# A helical minibinder for Bacillus subtilis single-stranded DNA-binding protein B

The target, single-stranded DNA-binding protein B: MFNQVMLVGRLTKDPDLRYTSAGAAVAHVTLAVNRSFKNASGEIEADYVNCTLWRKTAENTALYCQKGSLVGVSGRIQTRSYENEEGVNVYVTEVLADTVRFMDPKPREKAAD

The starting binder, 82 residues long: SRQAVKDMRQAMKDFRANYVISVRNFKKQGNRYVKEAKKEDKGDGDYILAQMKELIAEFKEEHEANMAEMDAMLADLIAAAQ

Folding the sequences together gives this model.
Amino acid sequence: MFNQVMLVGRLTKDPDLRYTSAGAAVAHVTLAVNRSFKNASGEIEADYVNCTLWRKTAENTALYCQKGSLVGVSGRIQTRSYENEEGVNVYVTEVLADTVRFMDPKPREKAAD
Amino acid sequence: SRQAVKDMRQAMKDFRANYVISVRNFKKQGNRYVKEAKKEDKGDGDYILAQMKELIAEFKEEHEANMAEMDAMLADLIAAAQ
């Protein structure tokens, strides 16, 4: 069964760009997505959604975005797992991003002094 | 089987319904950022809106591709049920 997701929100930290042994760019980001309703205290809570970006999407996001950047993401839900130090499998649900749109006008590149 | 065909038809209806809801919710959330940006009178709201429109168009393209793939799977199930 196919799945689609689209989200808009702000990055919780600077993108962490890495390259695999095969040379493919990958970045993991976390997107703070506000809920559409207020809780009992009148506050709007956020969902923190892990996103994986590949190749040009990863590179461009790392180049143009930082903590607090507003982005739109289109992609699909997937899971991955890893074994923790206690030998227990940990399952991570994430968005595999097909497209990221940078929604801050004229995003600032890092200054090279 | 005939049940597999019925289940696939229902899944396609549900996928289309979820697409409509996803676009609606994205617009609702994105428009809050547009409204916030316009309060600052910097034109940033128009830029956000333009980026939202582009993402919606790309999401629609992907939805249509997914629907076409589901249509092909349905055709195979119908043929197998005969």

The site on the target comprised strands carrying Met6, Val8, Leu70 and Arg101, bordered by the N-terminus, a loop around Ser36 and the segment from Met103 to Pro105. The binder met it with two helices. Structures and outcomes alike were computed, so every verdict here is a prediction and none is a measured affinity. Each mutant was made from and compared with the current lead, initially the starting binder.

## The target's N-terminus

The first mutant changed binder phenylalanine 15 to histidine and asparagine 66 to tyrosine. Phe15, in helix 1, had rested against target Phe2, Asn3 and Gln4, and Asn66, in helix 2, against Phe2. Introduced into this binder, the pair was a probable setback for predicted binding and was dropped. His15 retained only target Phe2, while Tyr66 touched Met1 and Phe2 and hydrogen-bonded to the latter's backbone. Binder Phe59 also lost its backbone hydrogen bond with target Gln4, so the losses may have outweighed the gains.

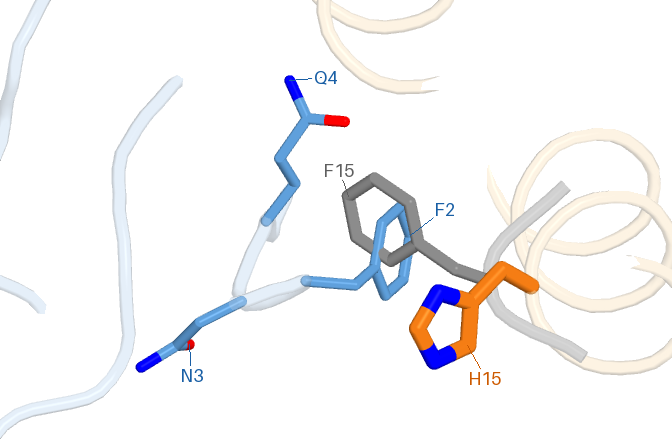
Binder phenylalanine 15 (gray) to histidine (orange), with target Phe2, Asn3 and Gln4 (blue). In every panel, a dashed line is a polar contact in that particular model; some don't hold up in repeat predictions, and the text doesn't count them.

## Around target Asn34

Next came binder glutamine 29 to serine with aspartate 44 to phenylalanine. Gln29, in helix 1, had hydrogen-bonded to the backbone of target Asn34, and Asp44, in helix 2, had touched Pro105. For this variant, the interface was predicted to bind far worse, and the lead stood. Ser29 only grazed target Val8 and Asn34, while Phe44 stayed against Pro105. Serine may have been too small for the space, though the phenylalanine could also have contributed.

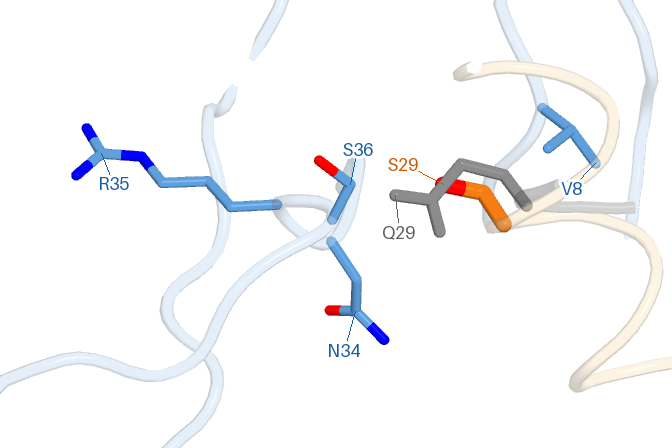
Binder glutamine 29 to serine, with target Val8, Asn34, Arg35 and Ser36.

Changing binder glutamine 29 to leucine, alone, replaced the same partner of target Asn34. This rendered the binder less potent in predicted binding, and it was not kept. Leu29 lay against target Asn34 and Ser36, and binder Arg32 lost its hydrogen bond to the Ser36 backbone. Leucine's side chain cannot hydrogen-bond, and its fit perhaps offered too little in exchange.

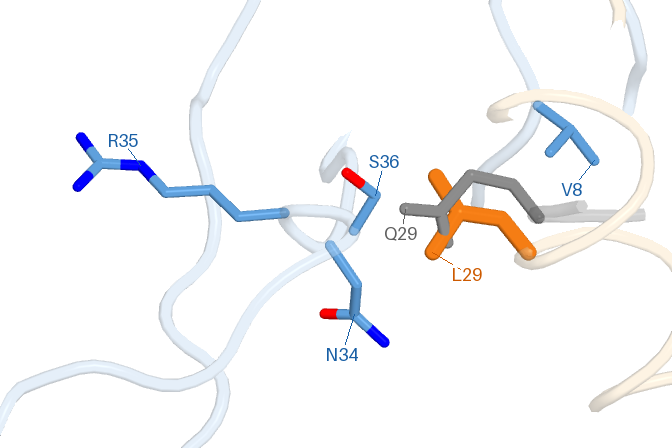
Binder glutamine 29 to leucine, with target Val8, Asn34, Arg35 and Ser36.

## The target's strands and adjoining loops

A triple mutant changed binder phenylalanine 15 to asparagine, glutamine 51 to threonine and phenylalanine 59 to serine. Phe15 had covered target Phe2 through Gln4; in helix 2, Gln51 had touched target Met103, and Phe59 had lain along Gln4, Val5 and Met6. Together the substitutions were a large setback for predicted binding and were discarded. The complex could not be modelled reliably, leaving no new contacts to inspect. Losing two aromatic rings plausibly removed much hydrophobic packing, but no single substitution could be blamed.

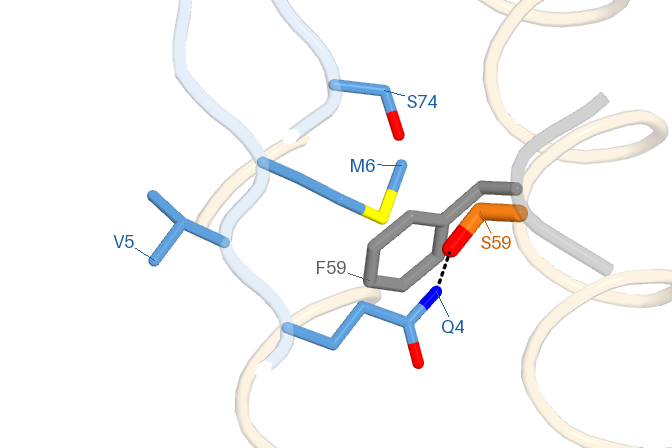
Binder phenylalanine 59 to serine, with target Gln4, Val5, Met6 and Ser74.

Binder glutamate 58 to aspartate shortened a helix 2 side chain that had formed a salt bridge with target Arg101. The resulting interface was predicted to bind about as well, and the lead was unchanged. Asp58 kept the bridge and touched target Thr99, suggesting that either acid could reach the arginine.

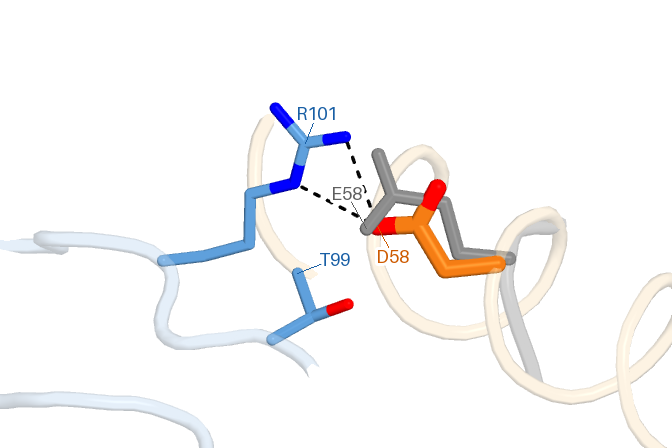
Binder glutamate 58 to aspartate, with target Thr99 and Arg101.

Another mutant combined binder lysine 28 to isoleucine, glutamine 29 to valine and glutamate 54 to leucine. In helix 1, Lys28 had touched target Ser36 and Gln29 had bonded to Asn34; in helix 2, Glu54 had leaned on target Arg101. The combination rendered the binder more potent in predicted binding, and it became the current lead. Ile28 and Leu54 kept their predecessors' partners, while Val29 nestled against target Val8, Asn34 and Ser36. Binder Asn25 gained a hydrogen bond to target Ser36, and binder Arg32 reached target Ile44. Compact, branched valine may have fitted against Val8 better than serine or leucine had, but the gain belonged to the three substitutions jointly.

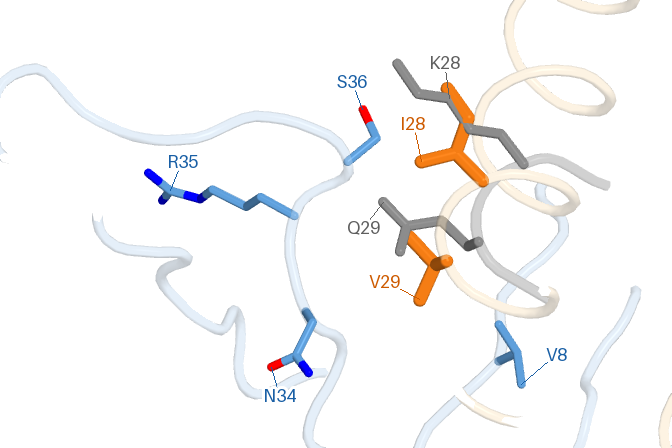
Binder glutamine 29 to valine and lysine 28 to isoleucine, with target Val8, Asn34, Arg35 and Ser36.

Binder histidine 63 to threonine replaced a helix 2 residue hydrogen-bonded to target Gln4. Introduced into the new lead, it was neutral for predicted binding and was not retained. Thr63 also bonded to Gln4, so its hydroxyl apparently stood in for the histidine ring.

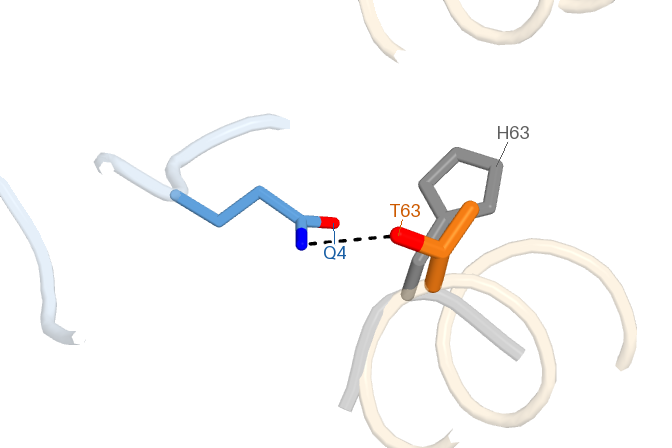
Binder histidine 63 to threonine, with target Gln4.

Binder glutamate 58 to aspartate was then tried in this lead, where Glu58 still paired with target Arg101. The variant was predicted to bind slightly better and became the current lead. Asp58 preserved the salt bridge, and binder Ile56 lost contact with target Met6. These contacts did not explain the small gain from a previously neutral substitution.

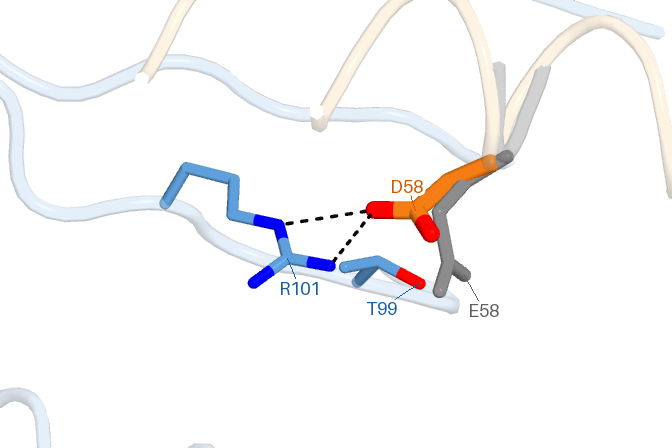
Binder glutamate 58 to aspartate, beside target Thr99 and Arg101.

## Target Met1 to Gln4

Two helix 1 substitutions followed, binder alanine 11 to glutamate and lysine 38 to tyrosine. Ala11 had touched target Phe2, whereas Lys38 had no lasting partner on the target. The pair made the binder more potent in predicted binding, and both were carried forward. Glu11 lay against target Met1, binder His63 and Met73 gained packing against target Gln4 and Phe2 respectively, and Tyr38 made no stable contact. A closer fit around the target's N-terminus was one possible cause, but neither substitution was tested alone.

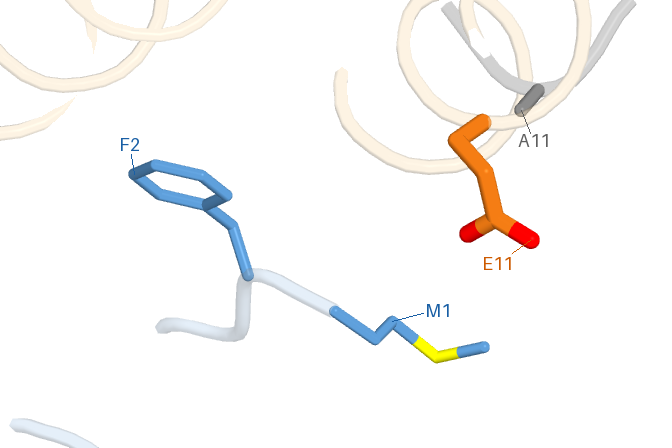
Binder alanine 11 to glutamate, with target Met1 and Phe2.

Binder histidine 63 to tyrosine altered a residue that now both bonded to and rested against target Gln4. In this binder it was a neutral change for predicted binding, and histidine stayed. Tyr63 only brushed Gln4. Taken with the threonine result, this suggested that the hydrogen bond was dispensable.

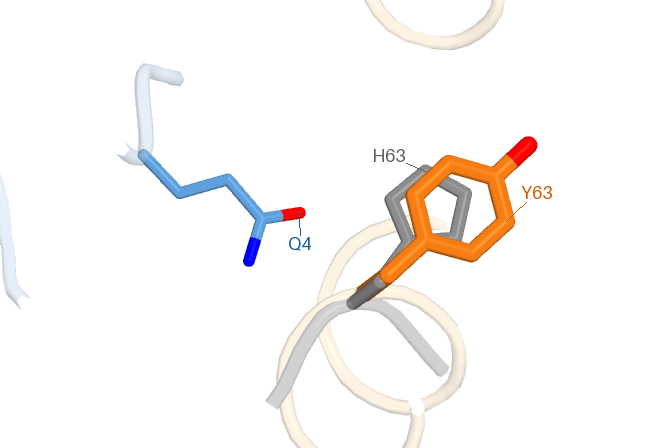
Binder histidine 63 to tyrosine, with target Gln4.

## The loop around target Ser36

Binder arginine 32 to glycine removed a helix 1 side chain. Arg32 had hydrogen-bonded to the backbone of target Arg35 and Ser36 and touched Ser36 and Ile44. For this variant, the interface was predicted to bind much as before, and the lead stood. Gly32 made no persistent contact, and binder Asn25 also let go of target Ser36. These polar contacts may have been worth little, as often happens where water competes for the same partners. That also cast doubt on the lost Arg32 bond as a cause of the earlier setbacks at position 29.

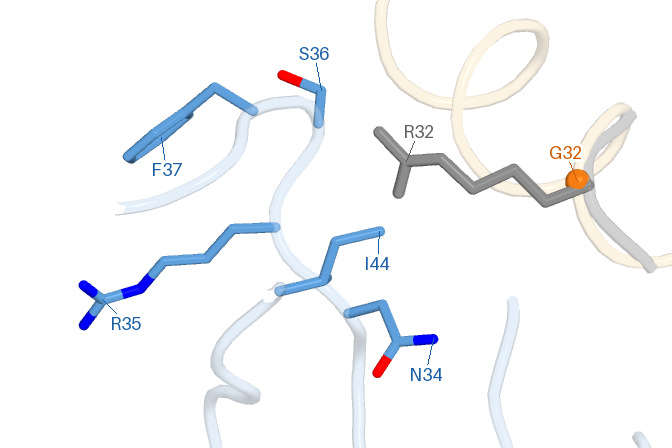
Binder arginine 32 to glycine, with target Asn34 through Phe37 and Ile44.

## Around target Asp98 and Asp104

Along helix 2, one mutant changed binder aspartate 44 to arginine, aspartate 58 to glutamate and asparagine 66 to threonine. The old residues had met target Pro105, Arg101 and Phe2 respectively. The set left the binder neither more nor less potent in predicted binding and was not adopted. Arg44 formed a salt bridge with target Asp104 but approached the like-charged target Arg10, while Glu58 and Thr66 kept the existing partners. Attraction and repulsion may have offset each other, although the individual effects could not be separated.

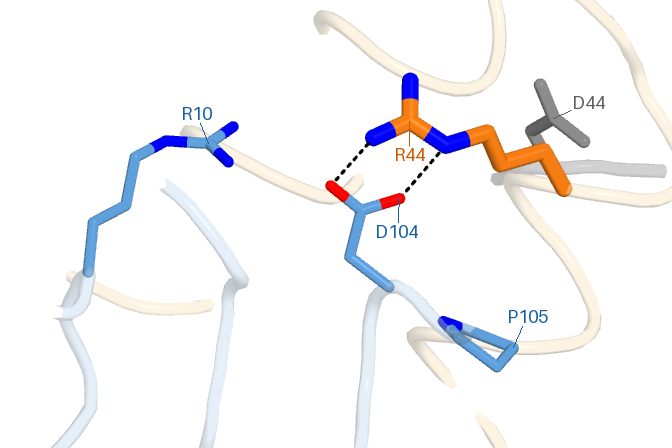
Binder aspartate 44 to arginine, with target Arg10, Asp104 and Pro105.

Binder glutamate 62 to threonine replaced a helix 2 acid that had sat near another acid, target Asp98. Introduced alone, it was neutral for predicted binding and was not kept. Thr62 only skimmed target Gln4. The like-charge pairing was gone, so it had probably cost little.

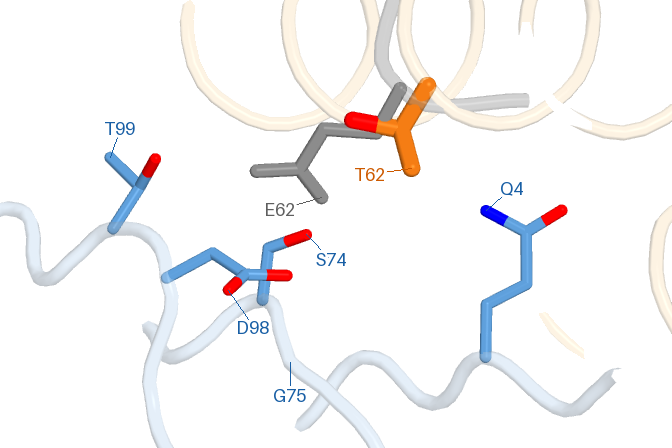
Binder glutamate 62 to threonine, with target Gln4, Ser74, Gly75, Asp98 and Thr99.

Binder aspartate 44 to arginine and glutamate 62 to threonine were then combined, replacing the neighbours of target Pro105 and Asp98. This interface was predicted to bind about the same, leaving the lead in place. Arg44 again bridged to target Asp104, now without the close approach to Arg10, and Thr62 lightly touched Gln4 and Asp98. Binder Tyr47 and Ile48 lost contact with target Pro105, which may have offset the more favorable charges.

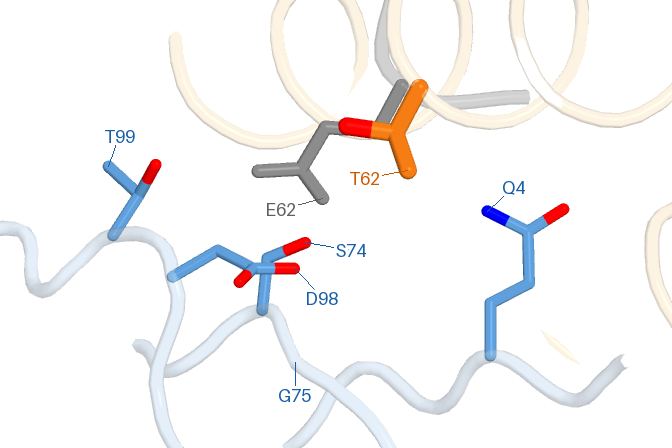
Binder glutamate 62 to threonine in the double mutant, with target Gln4, Ser74, Gly75, Asp98 and Thr99.

## Target Phe2 to Met6

A further mutant changed binder serine 22 to glutamine, asparagine 66 to threonine and glutamate 69 to isoleucine. Ser22, in helix 1, had scarcely reached target Gln4 and Met6, and the two helix 2 residues had touched Phe2. The substitutions rendered the binder no more or less potent in predicted binding and were set aside. Gln22 hydrogen-bonded to the backbone of target Met6, while Thr66 and Ile69 remained against Phe2. The new bond may only have repaid the cost of shedding water.

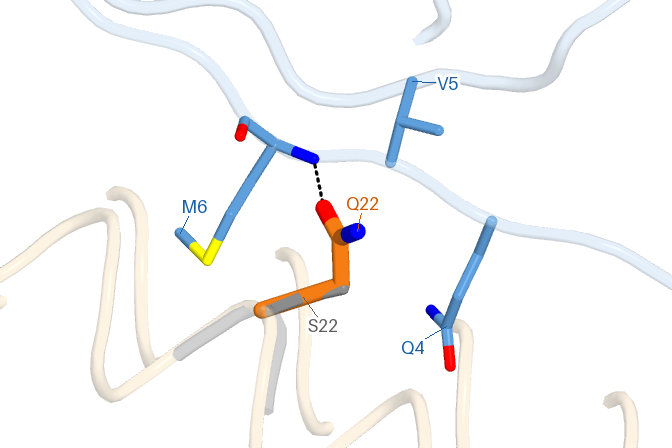
Binder serine 22 to glutamine, with target Gln4, Val5 and Met6.

## The whole interface

The best design overall carried Glu11, Ile28, Val29, Tyr38, Leu54 and Asp58. It was predicted to bind far better than the starting binder, with a confidently modelled interface.

Its sequence: SRQAVKDMRQEMKDFRANYVISVRNFKIVGNRYVKEAYKEDKGDGDYILAQMKLLIADFKEEHEANMAEMDAMLADLIAAAQ

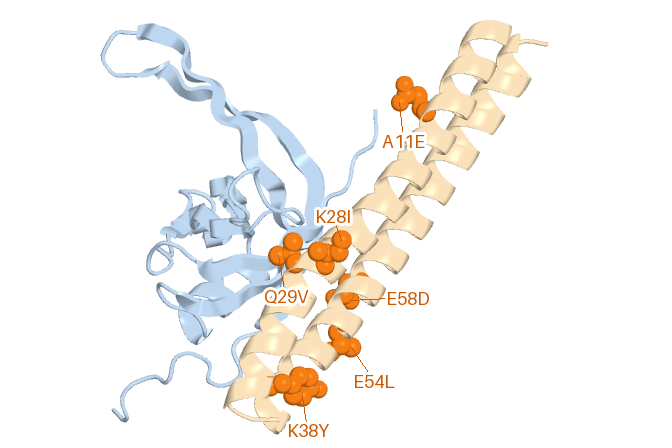
The final complex, with the target pale blue, the binder pale orange and side chains that differ from the start as orange spheres.

The predictions favored a binder that covered the target's strands and N-terminus with large hydrophobic side chains. Binder Phe15 lay over target Phe2 through Gln4, binder Phe26, Leu55 and Phe59 gathered around target Met6, and binder Tyr33, Tyr47 and Ile48 extended the cover toward target Leu70 and Pro105. Of these, only Phe15 and Phe59 were substituted, always alongside other changes, so the case for the rest came from contacts alone.

The predictions also favored valine at binder position 29, in company with hydrophobic Ile28 and Leu54, and Glu11 together with Tyr38. Either acid at position 58 paired with target Arg101, with at most a slight edge for aspartate. Binder positions 32, 62 and 63 tolerated the replacements tried, and mutants adding a salt bridge at 44 or a hydrogen bond at 22 brought no clear gain. The changes to avoid, by these predictions, were leucine at 29, serine at 29 combined with phenylalanine at 44, and combinations that exchanged the phenylalanines at 15 or 59 for smaller polar side chains.